A binder for this site on the DNA repair protein RadA, from an Actinomycetes bacterium, has to cover a chemically mixed surface. Greasy side chains on neighbouring strands sit among polar groups, while a glycine-rich loop offers mostly backbone. The problem is to bury the former without stranding the latter.

Target sequence: MTVALEGRRALLAEIQSLVSASNSDGRDWGNSRRVTSGLDNSRTAMTLAVLELRAGIKISGRDVYVATVGGMKISEPSADLAVALSVASAAKGLALPADLVAIGEVGLAGEIRKVTGINQRVAEAARLGFKRAIVPVGSDLKIAGIEILEAARVEQAISKVKIN

Starting binder, an 84-residue minibinder: QLIKFDPEDVKALFEFFRAAAREAIDDPAEREKALRLIERLFSELEKDKNGEYYIEADSQRRYMEIQREIFERLAKALEKKANQ

The binder's first helix lies across target Val35, Ser37 and Tyr65. Its third helix runs from target Gly70 past Glu14 to Leu18 and Ser20, and its first strand meets target Gly71 and Lys73. Each step mutates the working design, the best binder so far, and is compared with it. All structures and binding effects here, however plausible, are computed rather than measured.

The first step, Glu15→Lys/Phe71→Met, gives a binder predicted to bind far more weakly than the working design. In helix 1, Glu15 only grazes target Arg33, and lysine finds no stable partner. In helix 3, methionine keeps the phenylalanine's contacts with target Gln16, Ser17 and Leu18 and adds Tyr65. Losing a rigid ring or placing positive charge near an arginine could each be costly.

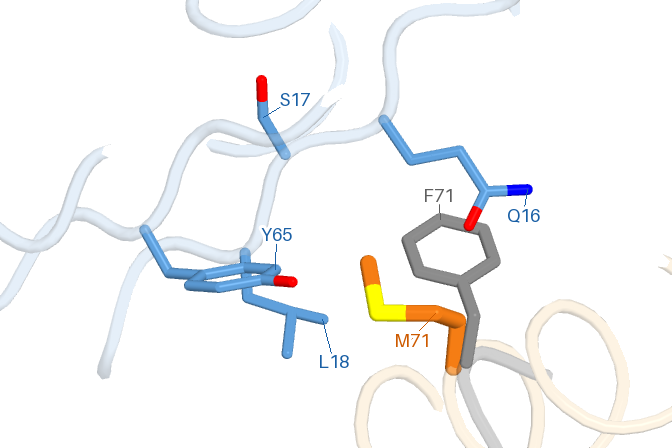
Phe71→Met beside target Gln16, Ser17, Leu18 and Tyr65, with the old side chain gray, the new one orange and the target blue. Dashes in these pictures mark polar contacts in a single prediction; the discussion ignores those that don't recur across predictions.

Ile3→Ser/Tyr63→Thr/Arg68→Asn/Lys81→Ile should come out far behind the working design. No reliable binding pose emerges. Beforehand, Ile3 and Tyr63 cover target Gly71 and Gly70, Arg68 pairs with target Glu14, and Lys81 skims target Ala21. Smaller side chains may leave the glycine loop uncovered, but the four effects cannot be separated.

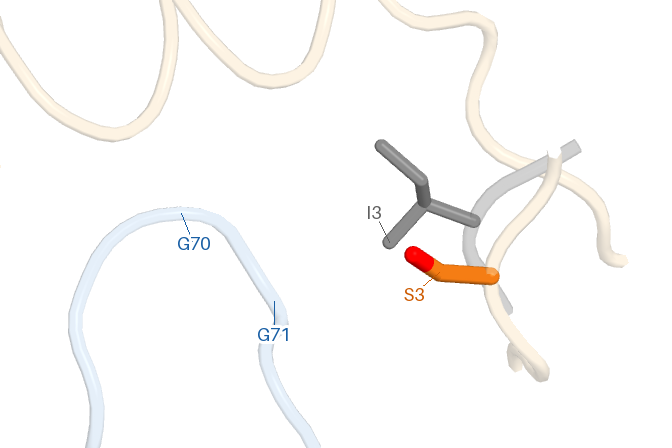
Ile3→Ser near target Gly70 and Gly71, with the variant superposed on the earlier pose.

With Asp6→Glu, predicted affinity is essentially retained. This loop aspartate just brushes target Lys73, and the longer glutamate makes no lasting contact, so little seems to be at stake. The aspartate stays.

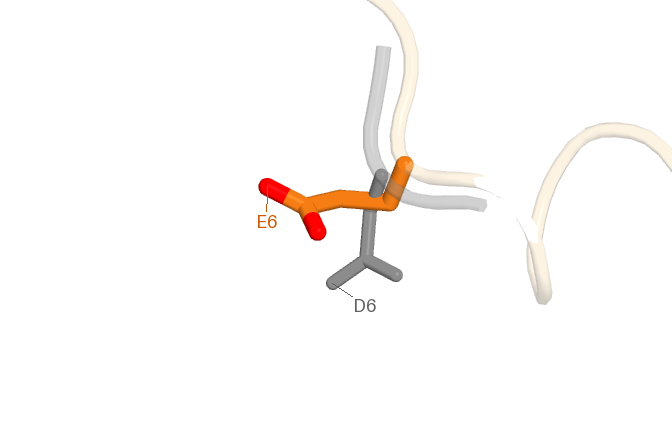
Asp6→Glu, with no target residue near enough to draw.

Adding Glu15→Asp/Gln67→Val should make binding much weaker. The complex can no longer be placed with confidence. Glu15 is peripheral, whereas Gln67, in helix 3, hydrogen-bonds to the backbone of target Thr68 and Gly70 and rests on Val69. Valine's side chain cannot make those bonds and is less comfortable in a helix, making it the likelier cause.

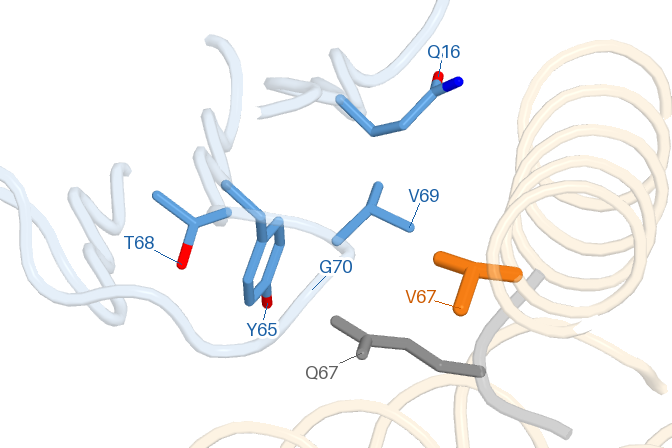
Gln67→Val among target Gln16, Tyr65, Thr68, Val69 and Gly70.

In this model, Phe71→Leu appears to leave the binder much worse at binding RadA. Leucine still touches target Gln16 and Leu18, but trades Ser17 for Tyr65. As a lone mutation, it shows that hydrophobicity is not enough here. A flat ring probably lies along this strand better, which would also fit the methionine result.

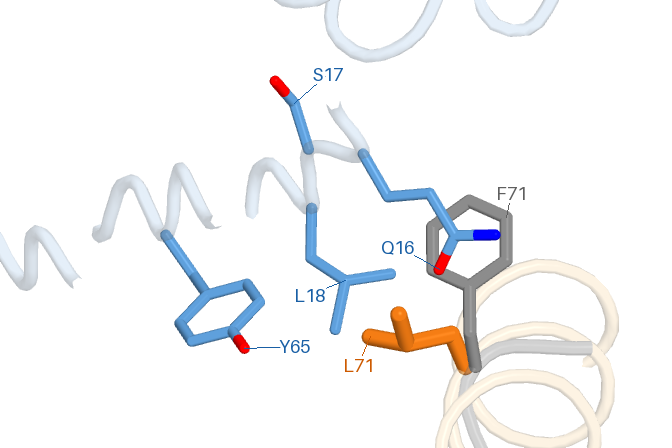
Phe71→Leu beside target Gln16, Ser17, Leu18 and Tyr65.

After Leu13→Ile/Glu15→Lys/Phe16→Trp/Gln60→Ile, the binder likely binds far more loosely. Its position on the target becomes uncertain. Originally, Leu13 touches target Tyr65, Glu15 grazes target Arg33, and Phe16 sits against target Leu18, Val35, Asp63 and Tyr65. Tryptophan may crowd that patch, and isoleucine cannot reproduce Gln60's hydrogen bond to the target Gly70 backbone, though no single cause is isolated.

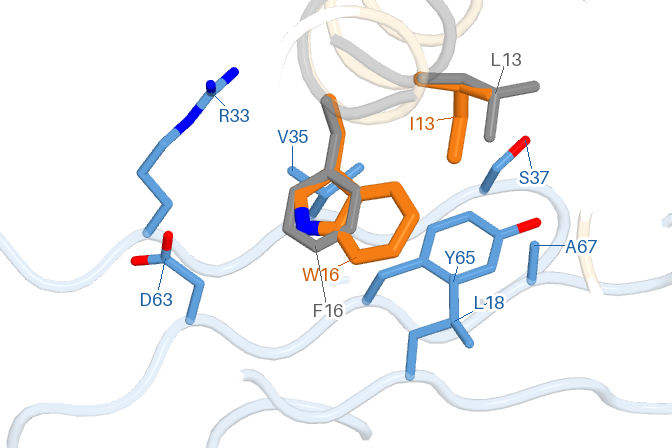
Phe16→Trp and Leu13→Ile superposed on the earlier pose, near target Leu18, Arg33, Val35, Ser37, Asp63, Tyr65 and Ala67.

Next comes Phe16→Met, and this binder is predicted to bind far more strongly than the working design. Methionine keeps target Val35 and Tyr65, leaves Leu18 and Asp63, and reaches Thr36, Val66 and Ala67. Its flexible chain seems to settle between the strands better than a ring does.

The surroundings shift too. Binder Phe5 gains target Gly70, Asp6 forms a salt bridge with target Lys73, and Asp9 makes a backbone hydrogen bond to target Ser37. Meanwhile, binder Ile3 leaves target Gly71, and binder Leu13 and Phe17 leave target Tyr65. Met16 is carried forward.

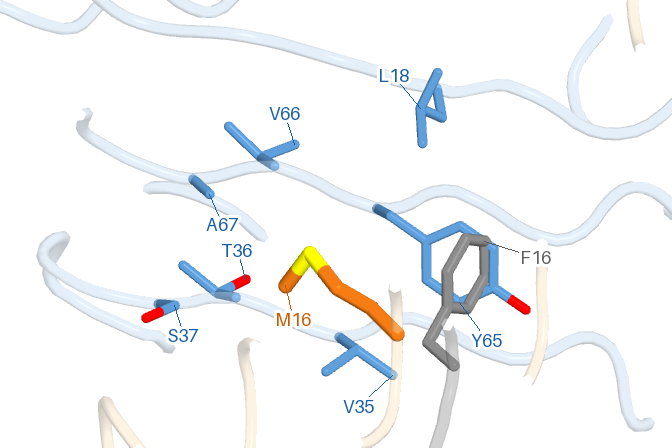
Phe16→Met among target Leu18, Val35, Thr36, Ser37, Tyr65, Val66 and Ala67.

If Phe71→His/Glu79→Gln is tested, it should come out ahead of the working design. Histidine preserves a flat ring against target Gln16 and Leu18 and adds a hydrogen bond to the Ser17 backbone. Further along helix 3, where glutamate hardly reaches target Gly93, glutamine rests on it and bonds to its backbone. Either could supply the gain, and both are kept.

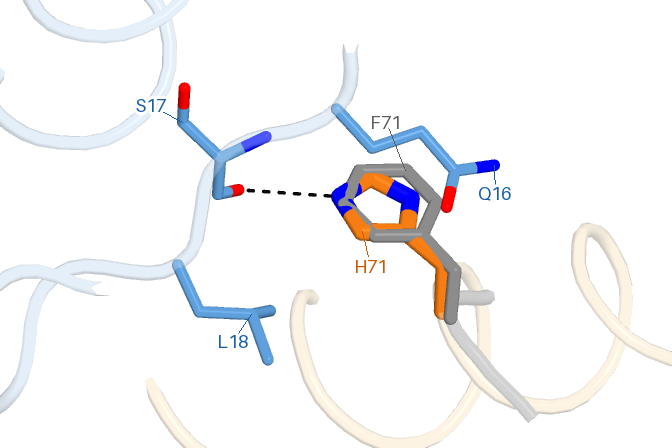
Phe71→His beside target Gln16, Ser17 and Leu18.

With Ala20→Asp/Arg68→Gln, predicted affinity falls sharply. The model finds no convincing pose. Ala20, in helix 1, lies at the edge of target Leu18 and Tyr65, so aspartate would bring charge to a greasy patch near the target's acidic Asp63. Glutamine also removes Arg68's salt bridge to target Glu14, so the cause remains ambiguous.

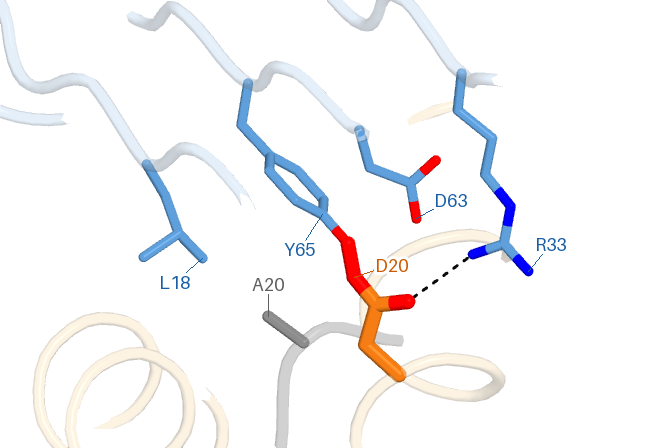
Ala20→Asp near target Leu18, Arg33, Asp63 and Tyr65.

Adding Leu13→Met should make binding weaker. Leucine now only skims target Ser37 and Ala67, while methionine reaches Tyr65. Binder Ile3, Lys4 and Ala12 pick up target Gly71, Lys73 and Val35, respectively, but the contacts that Phe5, Asp6 and Asp9 gained with Met16 disappear. The longer side chain may push the binder back toward its earlier seating.

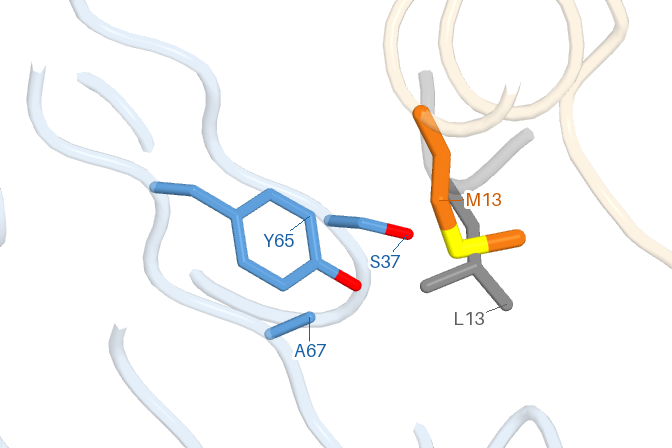
Leu13→Met near target Ser37, Tyr65 and Ala67.

In this model, Glu15→Phe/Ala19→Thr/Ala20→Val/Ala24→Gly appears to leave the binder better at binding RadA. All four lie in helix 1. Phenylalanine covers target Arg33 and Val35, and valine packs against target Leu18 and Tyr65, which alanine scarcely reached. Thr19 remains marginal, and position 24 still has no steady partner.

Elsewhere, binder Glu23 gains a salt bridge to target Arg33, while binder Gln79 loses target Gly93. The added hydrophobic burial is a plausible explanation, although no mutation is tested alone. All four join the working design.

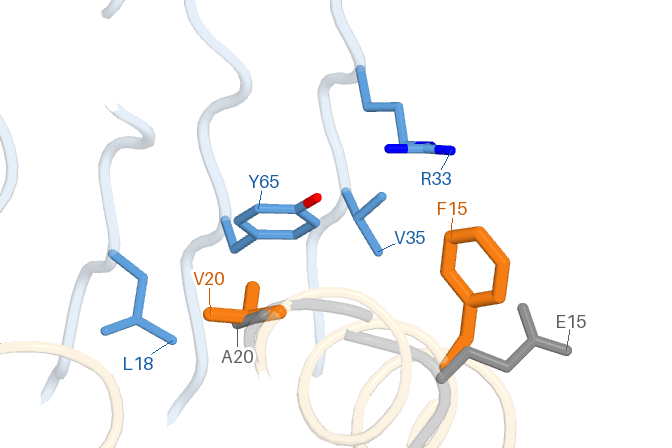
Ala20→Val and Glu15→Phe beside target Leu18, Arg33, Val35 and Tyr65.

After Phe15→Tyr/Met16→Val/Gln67→Met/His71→Thr, the binder likely binds much more loosely. Tyr15 exchanges packing on target Arg33 and Val35 for a hydrogen bond to Arg33, and Val16 falls short of target Thr36 and Ala67. Met67 keeps target Val69 but loses both backbone bonds, while Thr71 bonds to target Gln16 instead of the Ser17 backbone. Binder Ala12 and Val20 also lose target Ser37 and Leu18. Several anchors loosen together, and the new hydrogen bonds apparently do not compensate.

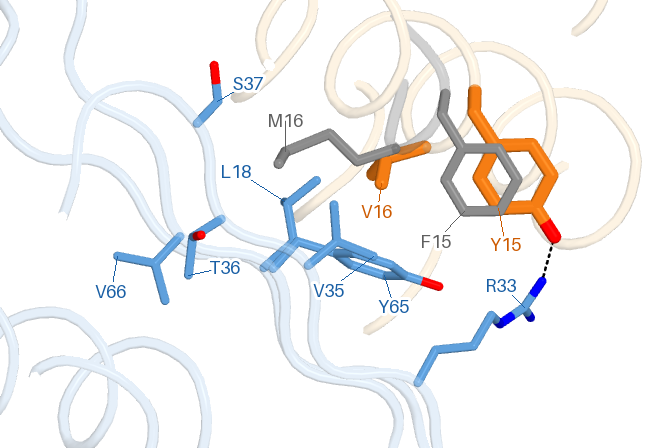
Met16→Val and Phe15→Tyr among target Leu18, Arg33, Val35, Thr36, Ser37, Tyr65 and Val66.

The following step, Met16→Thr/Met64→Glu/Arg68→Gly/Ala75→Leu, is predicted to bind far more weakly than the working design. There is no dependable pose to inspect. Threonine brings polarity to Met16's seat between the strands, and glutamate puts charge where Met64 covers target Val69 and Gly70. Glycine abandons target Glu14 and may destabilize helix 3, while leucine adds bulk near target Leu18. Any of these could contribute.

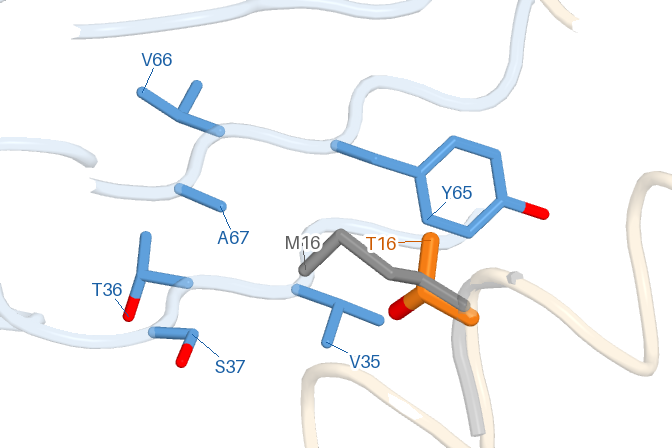
Met16→Thr superposed on the earlier pose, near target Val35, Thr36, Ser37, Tyr65, Val66 and Ala67.

If Asp9→Phe is tested, it should come out about level with the working design. This helix 1 residue keeps its backbone bond to target Ser37, but replaces a hydrogen bond to Gly38 and a salt bridge to Lys73 with packing on both. Binder Asp6 and Gln60 also lose their bonds to target Lys73 and Gly70. The added packing seems to offset the polar losses, and Asp9 stays.

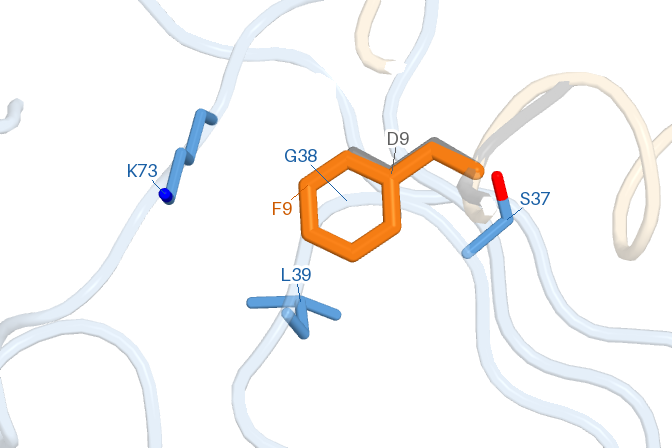
Asp9→Phe beside target Ser37, Gly38, Leu39 and Lys73.

With Phe5→Leu, predicted affinity holds about steady. In the first strand, leucine keeps target Gly71 but releases Gly70, while binder Ile3 regains Gly71. The two binder residues appear able to share the job of covering this loop. Phe5 remains.

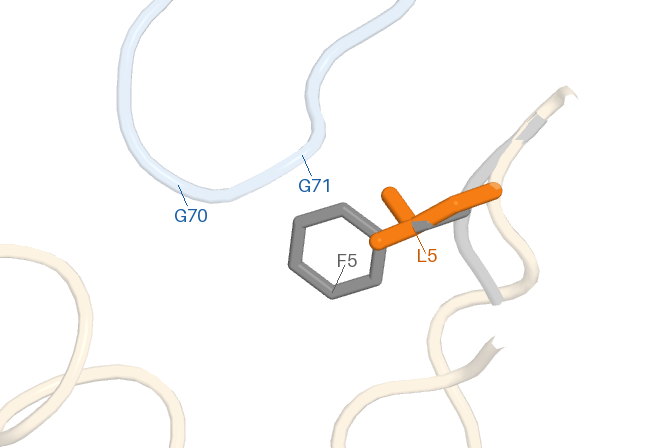
Phe5→Leu beside target Gly70 and Gly71.

Adding Phe15→Met/Met16→Val/Thr19→Ile/Gln60→His should make little difference to binding. Met15 keeps target Val35 but not Arg33, Val16 holds only target Val35 and Tyr65, and Ile19 stays peripheral. His60 preserves the bond to the target Gly70 backbone and adds packing there, while binder Ala12 loses target Ser37. Valine is therefore tolerable at 16 in this combination, which shifts suspicion for the earlier Val16 variant toward Tyr15, Met67 or Thr71. None of these mutations is kept.

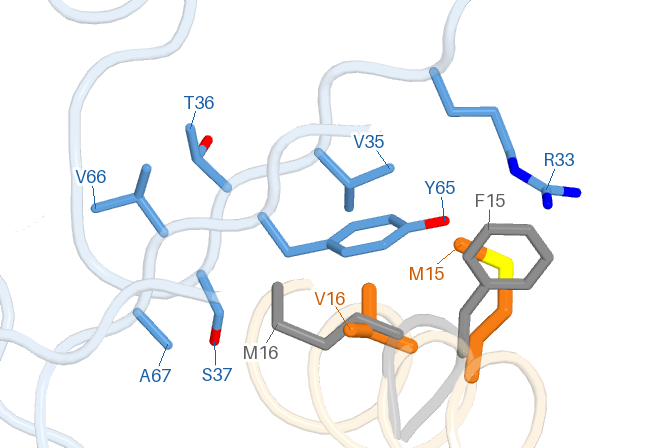
Met16→Val and Phe15→Met among target Arg33, Val35, Thr36, Ser37, Tyr65, Val66 and Ala67.

In this model, Arg68→Glu appears to leave the binder no better or worse at binding RadA. Glutamate still lies against target Glu14, but a salt bridge becomes a meeting of like charges. The contacts do not explain this tolerance, though water may screen the pair. The bridge looks dispensable, pointing to Asp20 as the likelier problem in Ala20→Asp/Arg68→Gln. Arg68 stays.

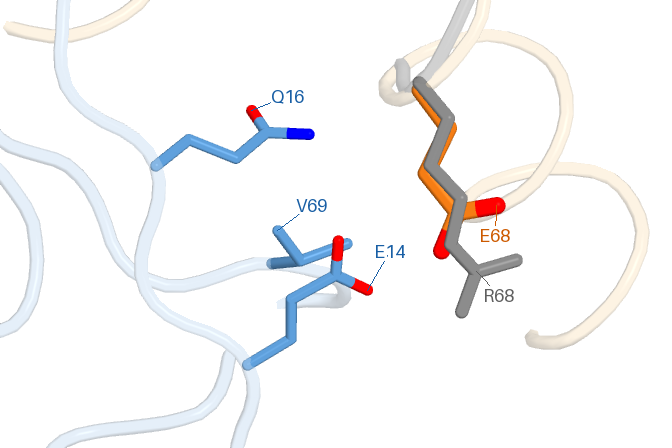
Arg68→Glu near target Glu14, Gln16 and Val69.

The best design overall carries Glu15→Phe/Phe16→Met/Ala19→Thr/Ala20→Val/Ala24→Gly/Phe71→His/Glu79→Gln. It has a confidently modelled interface and is predicted to bind far better than the starting binder.

Final sequence: QLIKFDPEDVKALFFMFRTVAREGIDDPAEREKALRLIERLFSELEKDKNGEYYIEADSQRRYMEIQREIHERLAKALQKKANQ

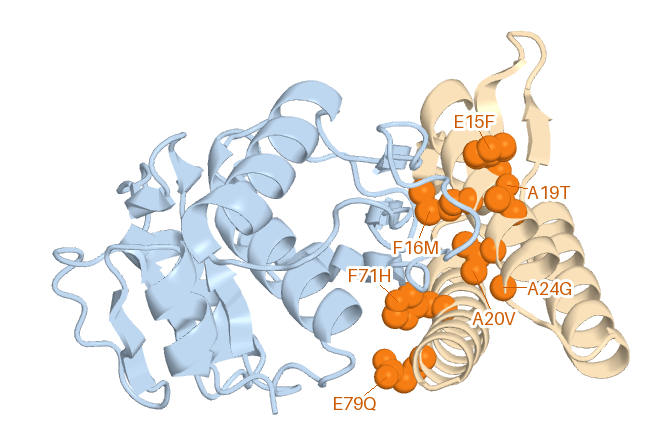
The final complex, with the target pale blue, the binder pale orange and side chains that differ from the start as orange spheres.

The predictions favor a binder whose first helix lays nonpolar side chains across target Val35 and Tyr65. Methionine at binder position 16 has the clearest support, with phenylalanine at 15 and valine at 20 supported as part of a group. On helix 3, they favor a flat ring at 71 against target Gln16 and Leu18, with histidine also able to bond to the strand's backbone. Gln67 is worth keeping for its backbone bonds, as are Tyr63 and Met64 over the glycine loop, although these were only changed in combination. Binder Leu74 and Leu78, never varied, complete the cover of target Leu18.

Binder positions 5, 6, 9 and 68 accept the substitutions tried, and salt bridges there seem to matter less than fit. The predictions argue against leucine at 71, methionine at 13 and a return to phenylalanine at 16. More tentatively, they discourage charge at 20 or 64 and any side chain at 67 that cannot hydrogen-bond to the target's backbone.